The starting design is a 66-residue minibinder that lays two helices against a bacterial PTS EIIB type-4 domain-containing protein.

Target sequence: MVLVRIDDRLLHGQIVEAWVPYCKATCIIVANDEAKKNRVQRLAIESCASRTLTVKVDAVEESVQDAGSEALERERIIVLFSTLKDLIHAYDRGFRFSCINIGNIHHNGFGKQLAKSVYIDKEDEDIIKNLVSLGIDLDIRAVPWDKPVKVMG

Starting binder sequence: MNKYLLELLIEALKSALREIKNASGEERKELIKKAFKLIEIIYLYFKQEEEEKKKKKKKKKKKKHQ

Predicted structure:
Amino acid sequence: MVLVRIDDRLLHGQIVEAWVPYCKATCIIVANDEAKKNRVQRLAIESCASRTLTVKVDAVEESVQDAGSEALERERIIVLFSTLKDLIHAYDRGFRFSCINIGNIHHNGFGKQLAKSVYIDKEDEDIIKNLVSLGIDLDIRAVPWDKPVKVMG
Amino acid sequence: MNKYLLELLIEALKSALREIKNASGEERKELIKKAFKLIEIIYLYFKQEEEEKKKKKKKKKKKKHQ
């Protein structure tokens, strides 16, 4: 895996145009239960694939097995979650990472603002503290060329 | 489907249409197929939104008569 990102918009143009080339990604896994079960949303996300980019939609639990699978062993994978809660669900099922990028969490503008596009509530804050205690690096920025915001633990 | 994914689909369609002008043979055929698939998905997106709006109107009418 080359990027694990939290984005409440899931897949959008800025990921395809900025993060994919920045990471030299060859595969995107959208890990989201709602997107998996919604046929139209799933087909729309999958249609963003190209000759150089595979795009998959997995349920959160499925993404754990898929990301670690032999079929994707040589891929440079971006994994997208819509919420920190879903990321923790995947972690509890064996998903492992050393760094996460937090790009978009809006909560309709409620909560503590960490960055222009990142607002966290109490649950998010507790998850972030837990991730820091586990030694996981936090990369808070919407795009690769922004300076990451530092989180005091 | 959120508006950001729709915007991504529309941009992909515009890009495919531009590439068709300079493509030929099998490459052009594949680009045309991609353009048709993108239009179909965009159509399904709007049809799904229409059905959700009808369901919400039906629920509001039922609540008024209760």
């Amino acid at each position: 895996m080359v990027l694990v990102r939290i984005d409440d918009r899931l897949l959008h143009g800025q990921i395809v145009e900025a993060w994919v080339p920045y990471c030299k990604a060859t595969c995107i896994i959208v890990a989201n239960d709602e997107a998996k079960k919604n046929r139209v949303q799933r087909l729309a996300i999958e249609s963003c694939a190209s000759r150089t980019l595979t795009v998959k939609v997995d349920a959160v639990e499925e993404s754990v097995q898929d990301a670690g699978s032999e079929a994707l062993e040589r891929e440079r994978i971006i994994v997208l979650f819509s919420t920190l809660k879903d990321l923790i669900h995947a972690y509890d099922r064996g998903f492992r990472f050393s760094c996460i990028n937090i790009g978009n969490i809006h909560h309709n503008g409620f909560g503590k603002q960490l960055a222009k596009s990142v607002y966290i509530d109490k649950e998010d804050e507790d998850i972030i503290k837990n991730l820091v205690s586990l030694g996981i690096d936090l990369d808070i920025r919407a795009v690769p060329w922004d300076k990451p915001v530092k989180v005091m633990g | 489907m959120n508006k950001y994914l729709l915007e991504l689909l529309i941009e992909a369609l515009k890009s495919a249409l531009r590439e068709i002008k300079n493509a030929s043979g099998e490459e052009r055929k594949e680009l045309i197929k991609k353009a048709f698939k993108l239009i179909e998905i965009i159509y399904l997106y709007f049809k799904q939104e229409e059905e959700e709006k009808k369901k919400k109107k039906k629920k509001k009418k039922k609540k008024k008569h209760q």

In the binder's first helix, Leu8 nestles among the target's Leu11, His12, Val16 and Cys48, while Leu5 and Leu9 meet a target helix around Ala44. The binder's second helix rests on target Val40 and Ala44, and the binder's Asn2 and Tyr4 hydrogen-bond to Arg9 in a target loop. All structures and binding verdicts here come from computation, not measurement. Each round mutates the binder that is the running best, beginning with this one.

Q: Binder Tyr4 leans on and hydrogen-bonds to target Arg9, while Lys34, in the second helix, grazes target Ser47 and Ala49. Does Tyr4→Leu/Lys34→Arg make the binder less effective?

A: No, it is predicted to be about equally effective, so the starting design stays. Leu4 gives up the hydrogen bond but touches target Arg9 and His12. Arg34 bonds to the target backbone at Ser47 and Ala49, and binder Ile41 reaches target Leu43. The gains and the loss may cancel.

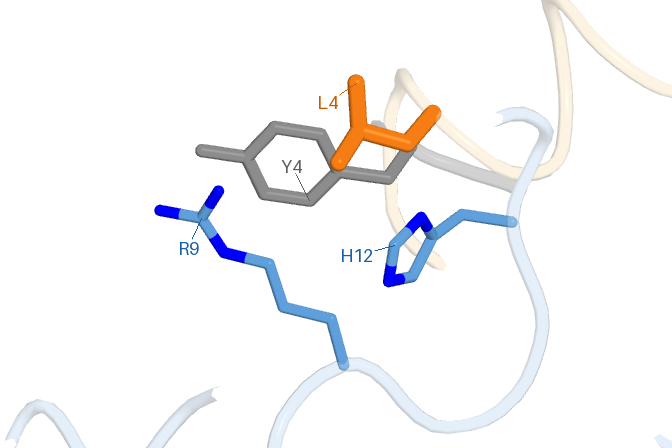
Tyr4→Leu beside target Arg9 and His12, with the old side chain gray, the new one orange and target residues blue. Only one of the repeated predictions is pictured each time, with dashes for its possible hydrogen bonds; some don't hold up in repeat predictions, and the text doesn't count them.

Q: Is binding gained or reduced with Tyr4→Glu, which swaps the ring lying on target Arg9 for an acid?

A: Reduced, by prediction, and the mutation is dropped. Glutamate might seem a natural partner for arginine, but no reliable placement emerges for it. Losing the ring's broad packing surface is a possible cause.

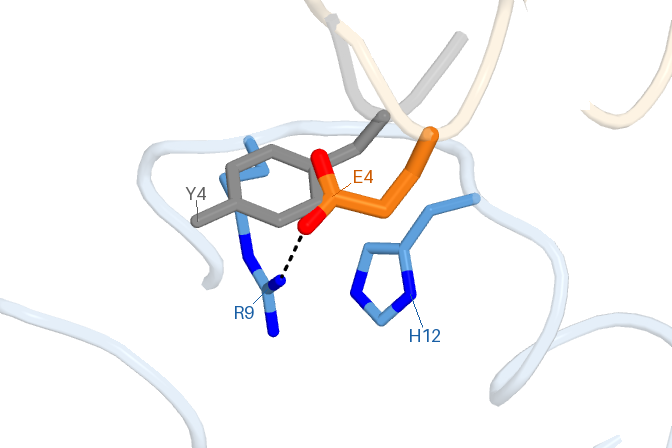
Tyr4→Glu, shown with target Arg9 and His12.

Q: Lys37, in the binder's second helix, has no lasting contact with the target. In which direction does Lys37→Tyr shift affinity?

A: Neither; predicted affinity is about the same, and lysine stays. The tyrosine settles against target Ser47, but covering this small polar residue apparently adds little.

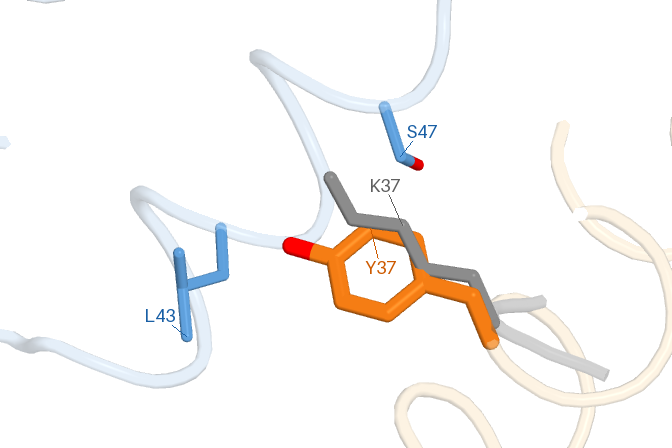
Lys37→Tyr near target Leu43 and Ser47.

Q: Binder Leu9 rests on target Ala44, and binder Tyr45 just brushes target Val40. Would Leu9→Asn/Tyr45→Phe be preferred over the running best?

A: No, neither is predicted to bind better, so the pair is set aside. Asn9 stays against target Ala44 and hydrogen-bonds to its backbone and to target Ser47, while Phe45 holds no steady contact. Binder Leu8 and Ile41 pick up target Gly13 and Leu43, respectively. The new bonds may only repay the cost of taking an amide out of water.

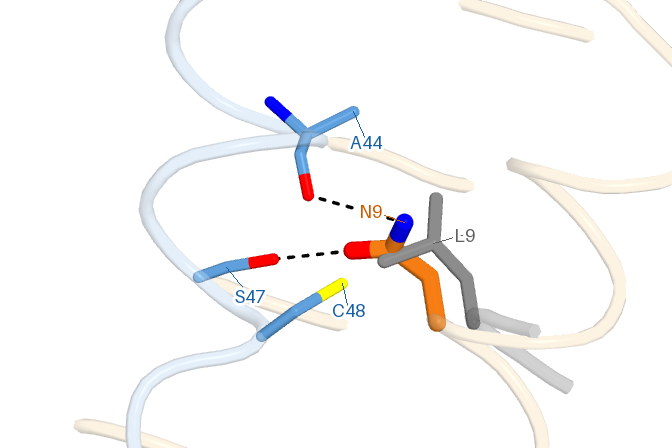
Leu9→Asn with target Ala44, Ser47 and Cys48.

Q: Binder Leu8 sits among target Leu11, His12, Val16 and Cys48. Does Leu8→Thr render the binder less effective?

A: Yes, it is predicted to be less effective, and leucine is kept. Of those partners, threonine reaches only His12. Binder Tyr4 also loses its bond to target Arg9, and fresh contacts along the target helix do not compensate. A short, polar side chain probably leaves this largely nonpolar hollow underfilled.

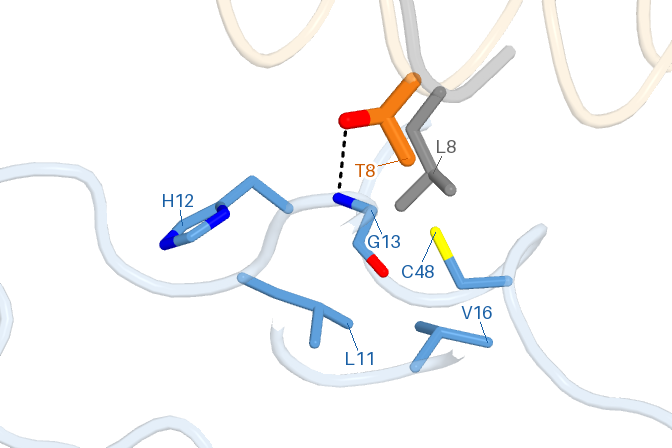
Leu8→Thr amid target Leu11, His12, Gly13, Val16 and Cys48.

Q: In the binder's second helix, Leu44 lies against target Val40, and Lys57 has no regular partner on the target. Is binding gained or reduced with Leu44→Met/Lys57→Ala?

A: Neither; computed binding is essentially unchanged, and the running best stands. Met44 covers the same valine and Ala57 remains uninvolved, so the interface seems merely to trade one greasy side chain for another.

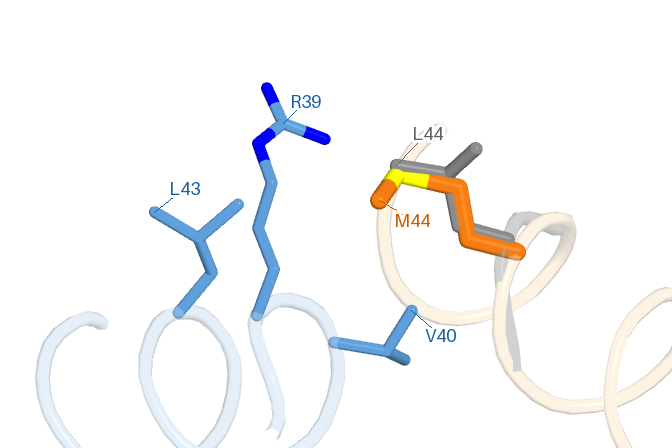
Leu44→Met alongside target Arg39, Val40 and Leu43.

Q: Asn2, in the binder's opening loop, bonds to the backbone of target Arg9, while Ala12 in its first helix makes no stable contact. Which way does Asn2→Lys/Ala12→Leu move affinity?

A: Upward; predicted affinity rises, and this becomes the running best. Leu12 lies across target Ser47 and Cys48, while Lys2 has no fixed partner. The binder shifts, gaining contacts with target Val40, Gln41 and Leu43 and giving up the Arg9 hydrogen bonds and contacts with target Leu11 and Ile45. The longer reach of Leu12 is a plausible cause, though neither mutation is tested alone.

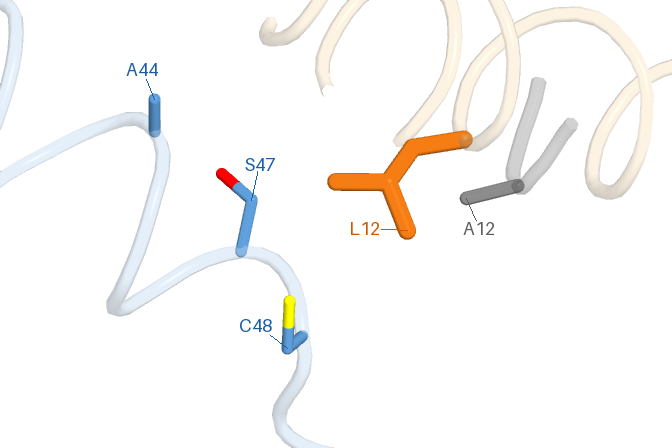
Ala12→Leu facing target Ala44, Ser47 and Cys48.

Q: Binder Leu9 touches target Ala44, and a turn away Leu12 covers target Ser47 and Cys48. Would Leu9→Phe/Leu12→Phe be preferred for engaging the target?

A: No, the running best is predicted to bind far better and keeps both leucines. Neither ring can be placed with confidence, so there are no contacts to interpret. Two bulky, rigid groups may crowd the target helix, but either could be chiefly responsible.

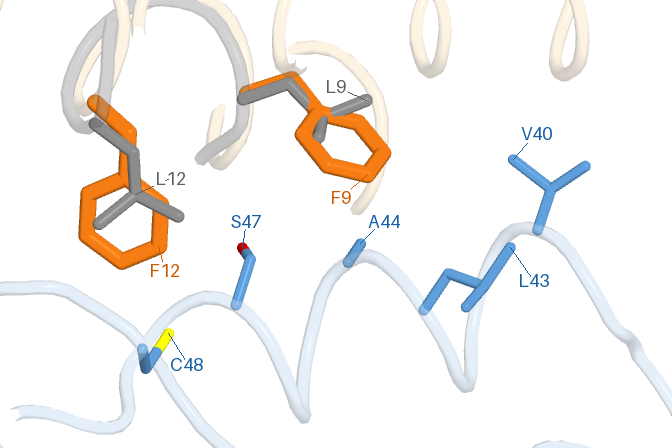
Leu9→Phe/Leu12→Phe with target Val40, Leu43, Ala44, Ser47 and Cys48.

Q: Glu11, in the binder's first helix, does not consistently touch the target. Does Glu11→Trp make the binder less effective?

A: No, it is predicted to be more effective, and the mutation is carried forward. Trp11 spreads over target Gly13, Val16 and Glu17. Glycine's lack of a side chain likely leaves room for the flat ring, and removing a negative charge near that target glutamate may also help.

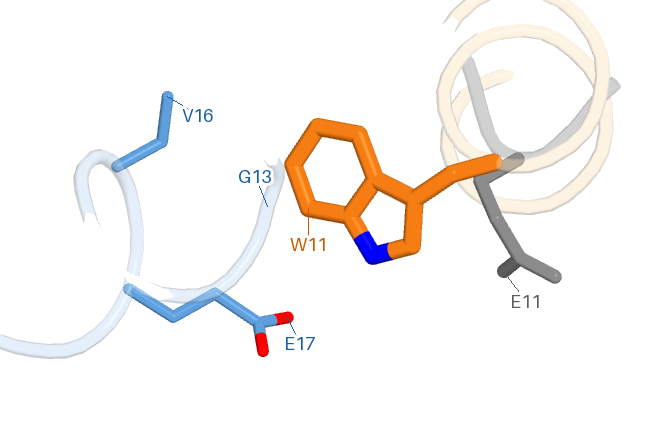
Glu11→Trp next to target Gly13, Val16 and Glu17.

Q: Binder Ile41, in the second helix, now rests on target Leu43. Is binding gained or reduced with Ile41→Leu?

A: Neither, in the prediction, so isoleucine remains. Leu41 touches target Val40 as well as Leu43, and gains elsewhere include a salt bridge from binder Glu7 to target Arg9. Binder Leu5 and Leu8 lose some packing, however, which suggests an even trade.

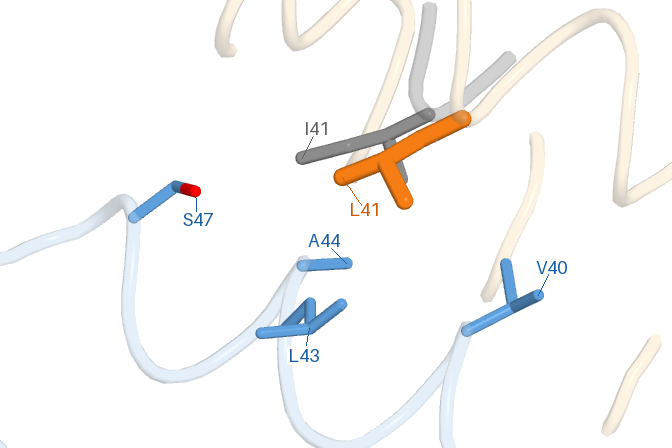
Ile41→Leu opposite target Val40, Leu43, Ala44 and Ser47.

Q: Met1, at the binder's tip, has no settled contact with the target. In which direction does Met1→Ile shift affinity?

A: Neither; affinity is expected to stay about level, and methionine is retained. Ile1 only skims target Gln41, probably too lightly to matter at a flexible chain end.

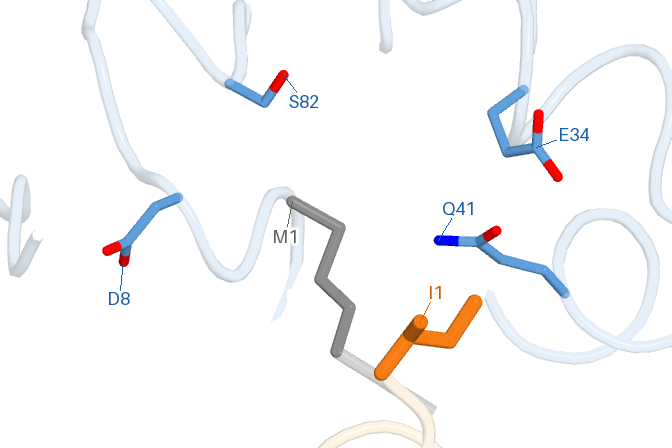
Met1→Ile with target Asp8, Glu34, Gln41 and Ser82.

Q: Would Ile41→Phe, which puts a ring in place of the branched side chain on target Leu43, be preferred over the running best?

A: No, the running best has the better predicted binding and stays. Phe41 still meets target Leu43, but binder Leu5 leaves target Ala44, and binder Leu8 leaves target His12 and Cys48. Ile41→Leu loses the same contacts without penalty, so those losses alone do not explain the result. The ring may fit less easily, and it brings fewer offsetting gains.

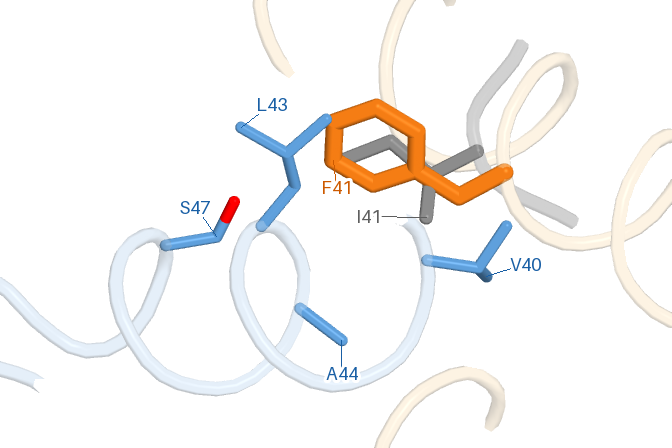
Ile41→Phe beside target Val40, Leu43, Ala44 and Ser47.

Q: Binder Leu8 currently fits among target His12, Ala44, Ile45 and Cys48. Does Leu8→Val render the binder less effective?

A: Yes, modelled binding weakens, and the mutation is discarded. Valine, like threonine earlier, reaches only target His12. Since valine is nonpolar, the shared shortcoming appears to be length and shape.

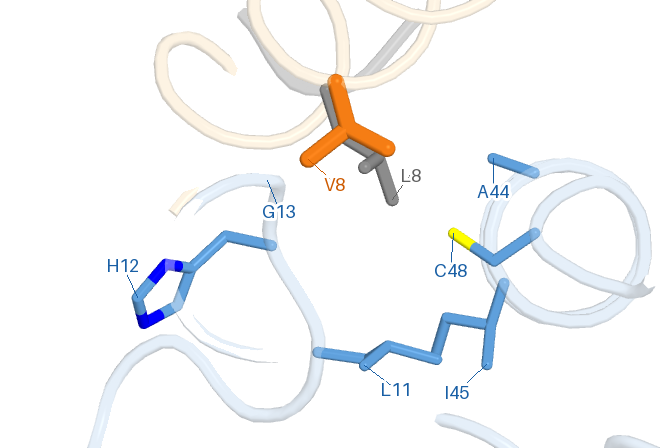
Leu8→Val among target residues including His12, Ala44, Ile45 and Cys48.

Q: Binder Leu12 covers target Ser47 and Cys48, and binder Tyr45 now presses on target Val40. Is binding gained or reduced with Leu12→Glu/Tyr45→Val?

A: Greatly reduced, by prediction, so neither is kept. Glu12 retains both partners and hydrogen-bonds to target Ser47 and the backbone of Cys48, while Val45 still touches target Val40. Binder Trp11 adds a bond to target Glu17, but binder Leu8 loses target Ala44. Burying a charge may cost more than these bonds return, though the smaller Val45 could share the blame.

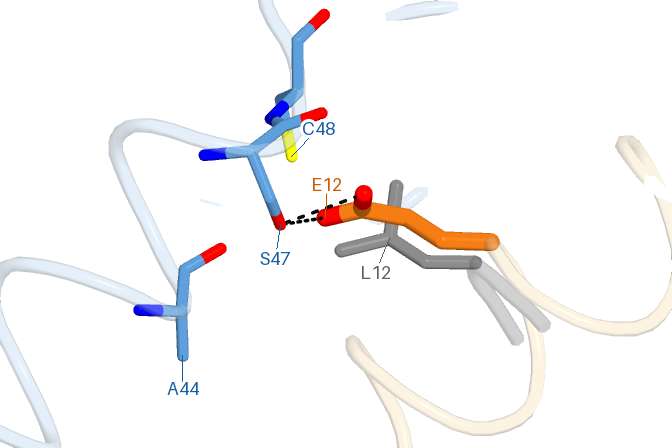
Leu12→Glu near target Ala44, Ser47 and Cys48.

Q: Binder Tyr4 lies on target Arg9, and binder Lys34 by now hydrogen-bonds to the target backbone at Ser47 and Ala49. Which way does Tyr4→Leu/Lys34→Met move affinity?

A: Downward; predicted affinity drops sharply, and the running best holds. Leu4 stays on target Arg9, but Met34 lets go of the target and binder Leu8 loses target His12. Tyr4→Leu is tolerated alongside Arg34 in the first round, which points to the missing hydrogen-bond donor at position 34. That remains an inference, because the surrounding design has changed too.

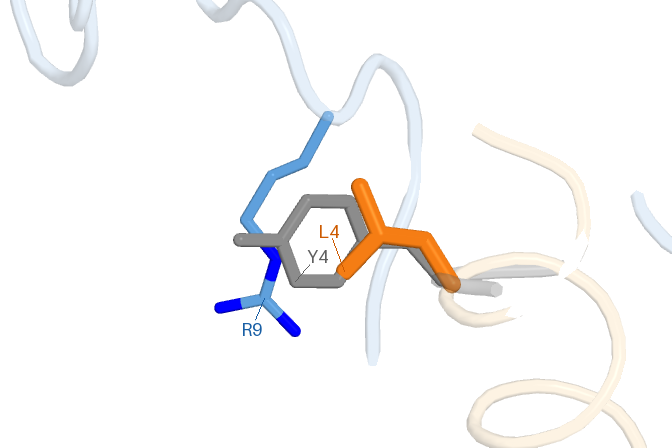
Tyr4→Leu with target Arg9.

Q: Leu5, in the binder's first helix, contacts target Val40, Gln41 and Ala44. Would Leu5→Val be preferred over the running best?

A: Yes, it is predicted to bind better and is adopted. Val5 touches only target Gln41, to which binder Tyr4 now forms a hydrogen bond. The smaller side chain may let its neighbours settle more favorably.

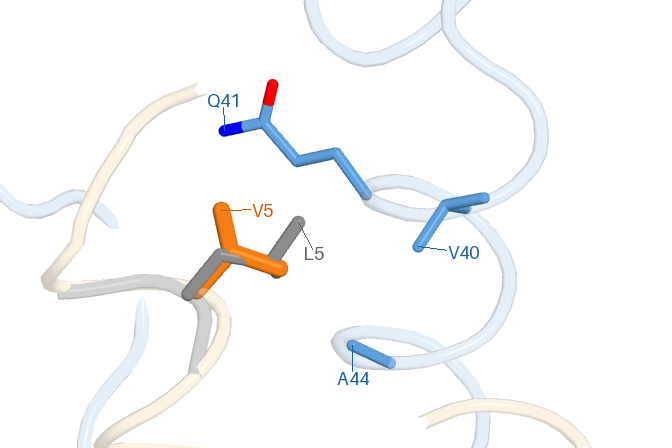
Leu5→Val facing target Val40, Gln41 and Ala44.

The best design overall carries Asn2→Lys/Leu5→Val/Glu11→Trp/Ala12→Leu. It is predicted to bind far better than the start, with a confidently modelled interface.

Final binder sequence: MKKYVLELLIWLLKSALREIKNASGEERKELIKKAFKLIEIIYLYFKQEEEEKKKKKKKKKKKKHQ

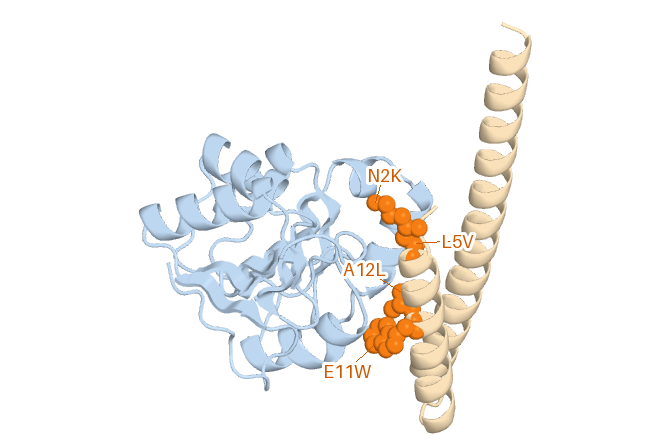
The whole final complex, with the target pale blue, the binder pale orange and side chains that differ from the start as orange spheres.

Against this target, the predictions favor a first helix with well-sized nonpolar side chains. Binder Leu8 spans target His12, Ala44, Ile45 and Cys48, Trp11 covers target Gly13, Val16 and Glu17, and Leu12 lies on target Ser47 and Cys48. A compact valine suits position 5, beside a Tyr4 that meets target Arg9 and Gln41.

On the second helix, they appear to favor a hydrogen-bond donor such as lysine at position 34, facing the target backbone at Ser47, and isoleucine or leucine at 41, against target Leu43. Binder positions 1, 37, 44 and 57 tolerate the mutations tried.

They disfavor shorter side chains at binder position 8, glutamate at 4 and phenylalanine at 41. Paired phenylalanines at 9 and 12 also fare badly, and glutamate at 12 and methionine at 34 are suspect, though each appears only with another mutation. Overall, a side chain's fit is a better guide to predicted binding here than added hydrogen bonds alone.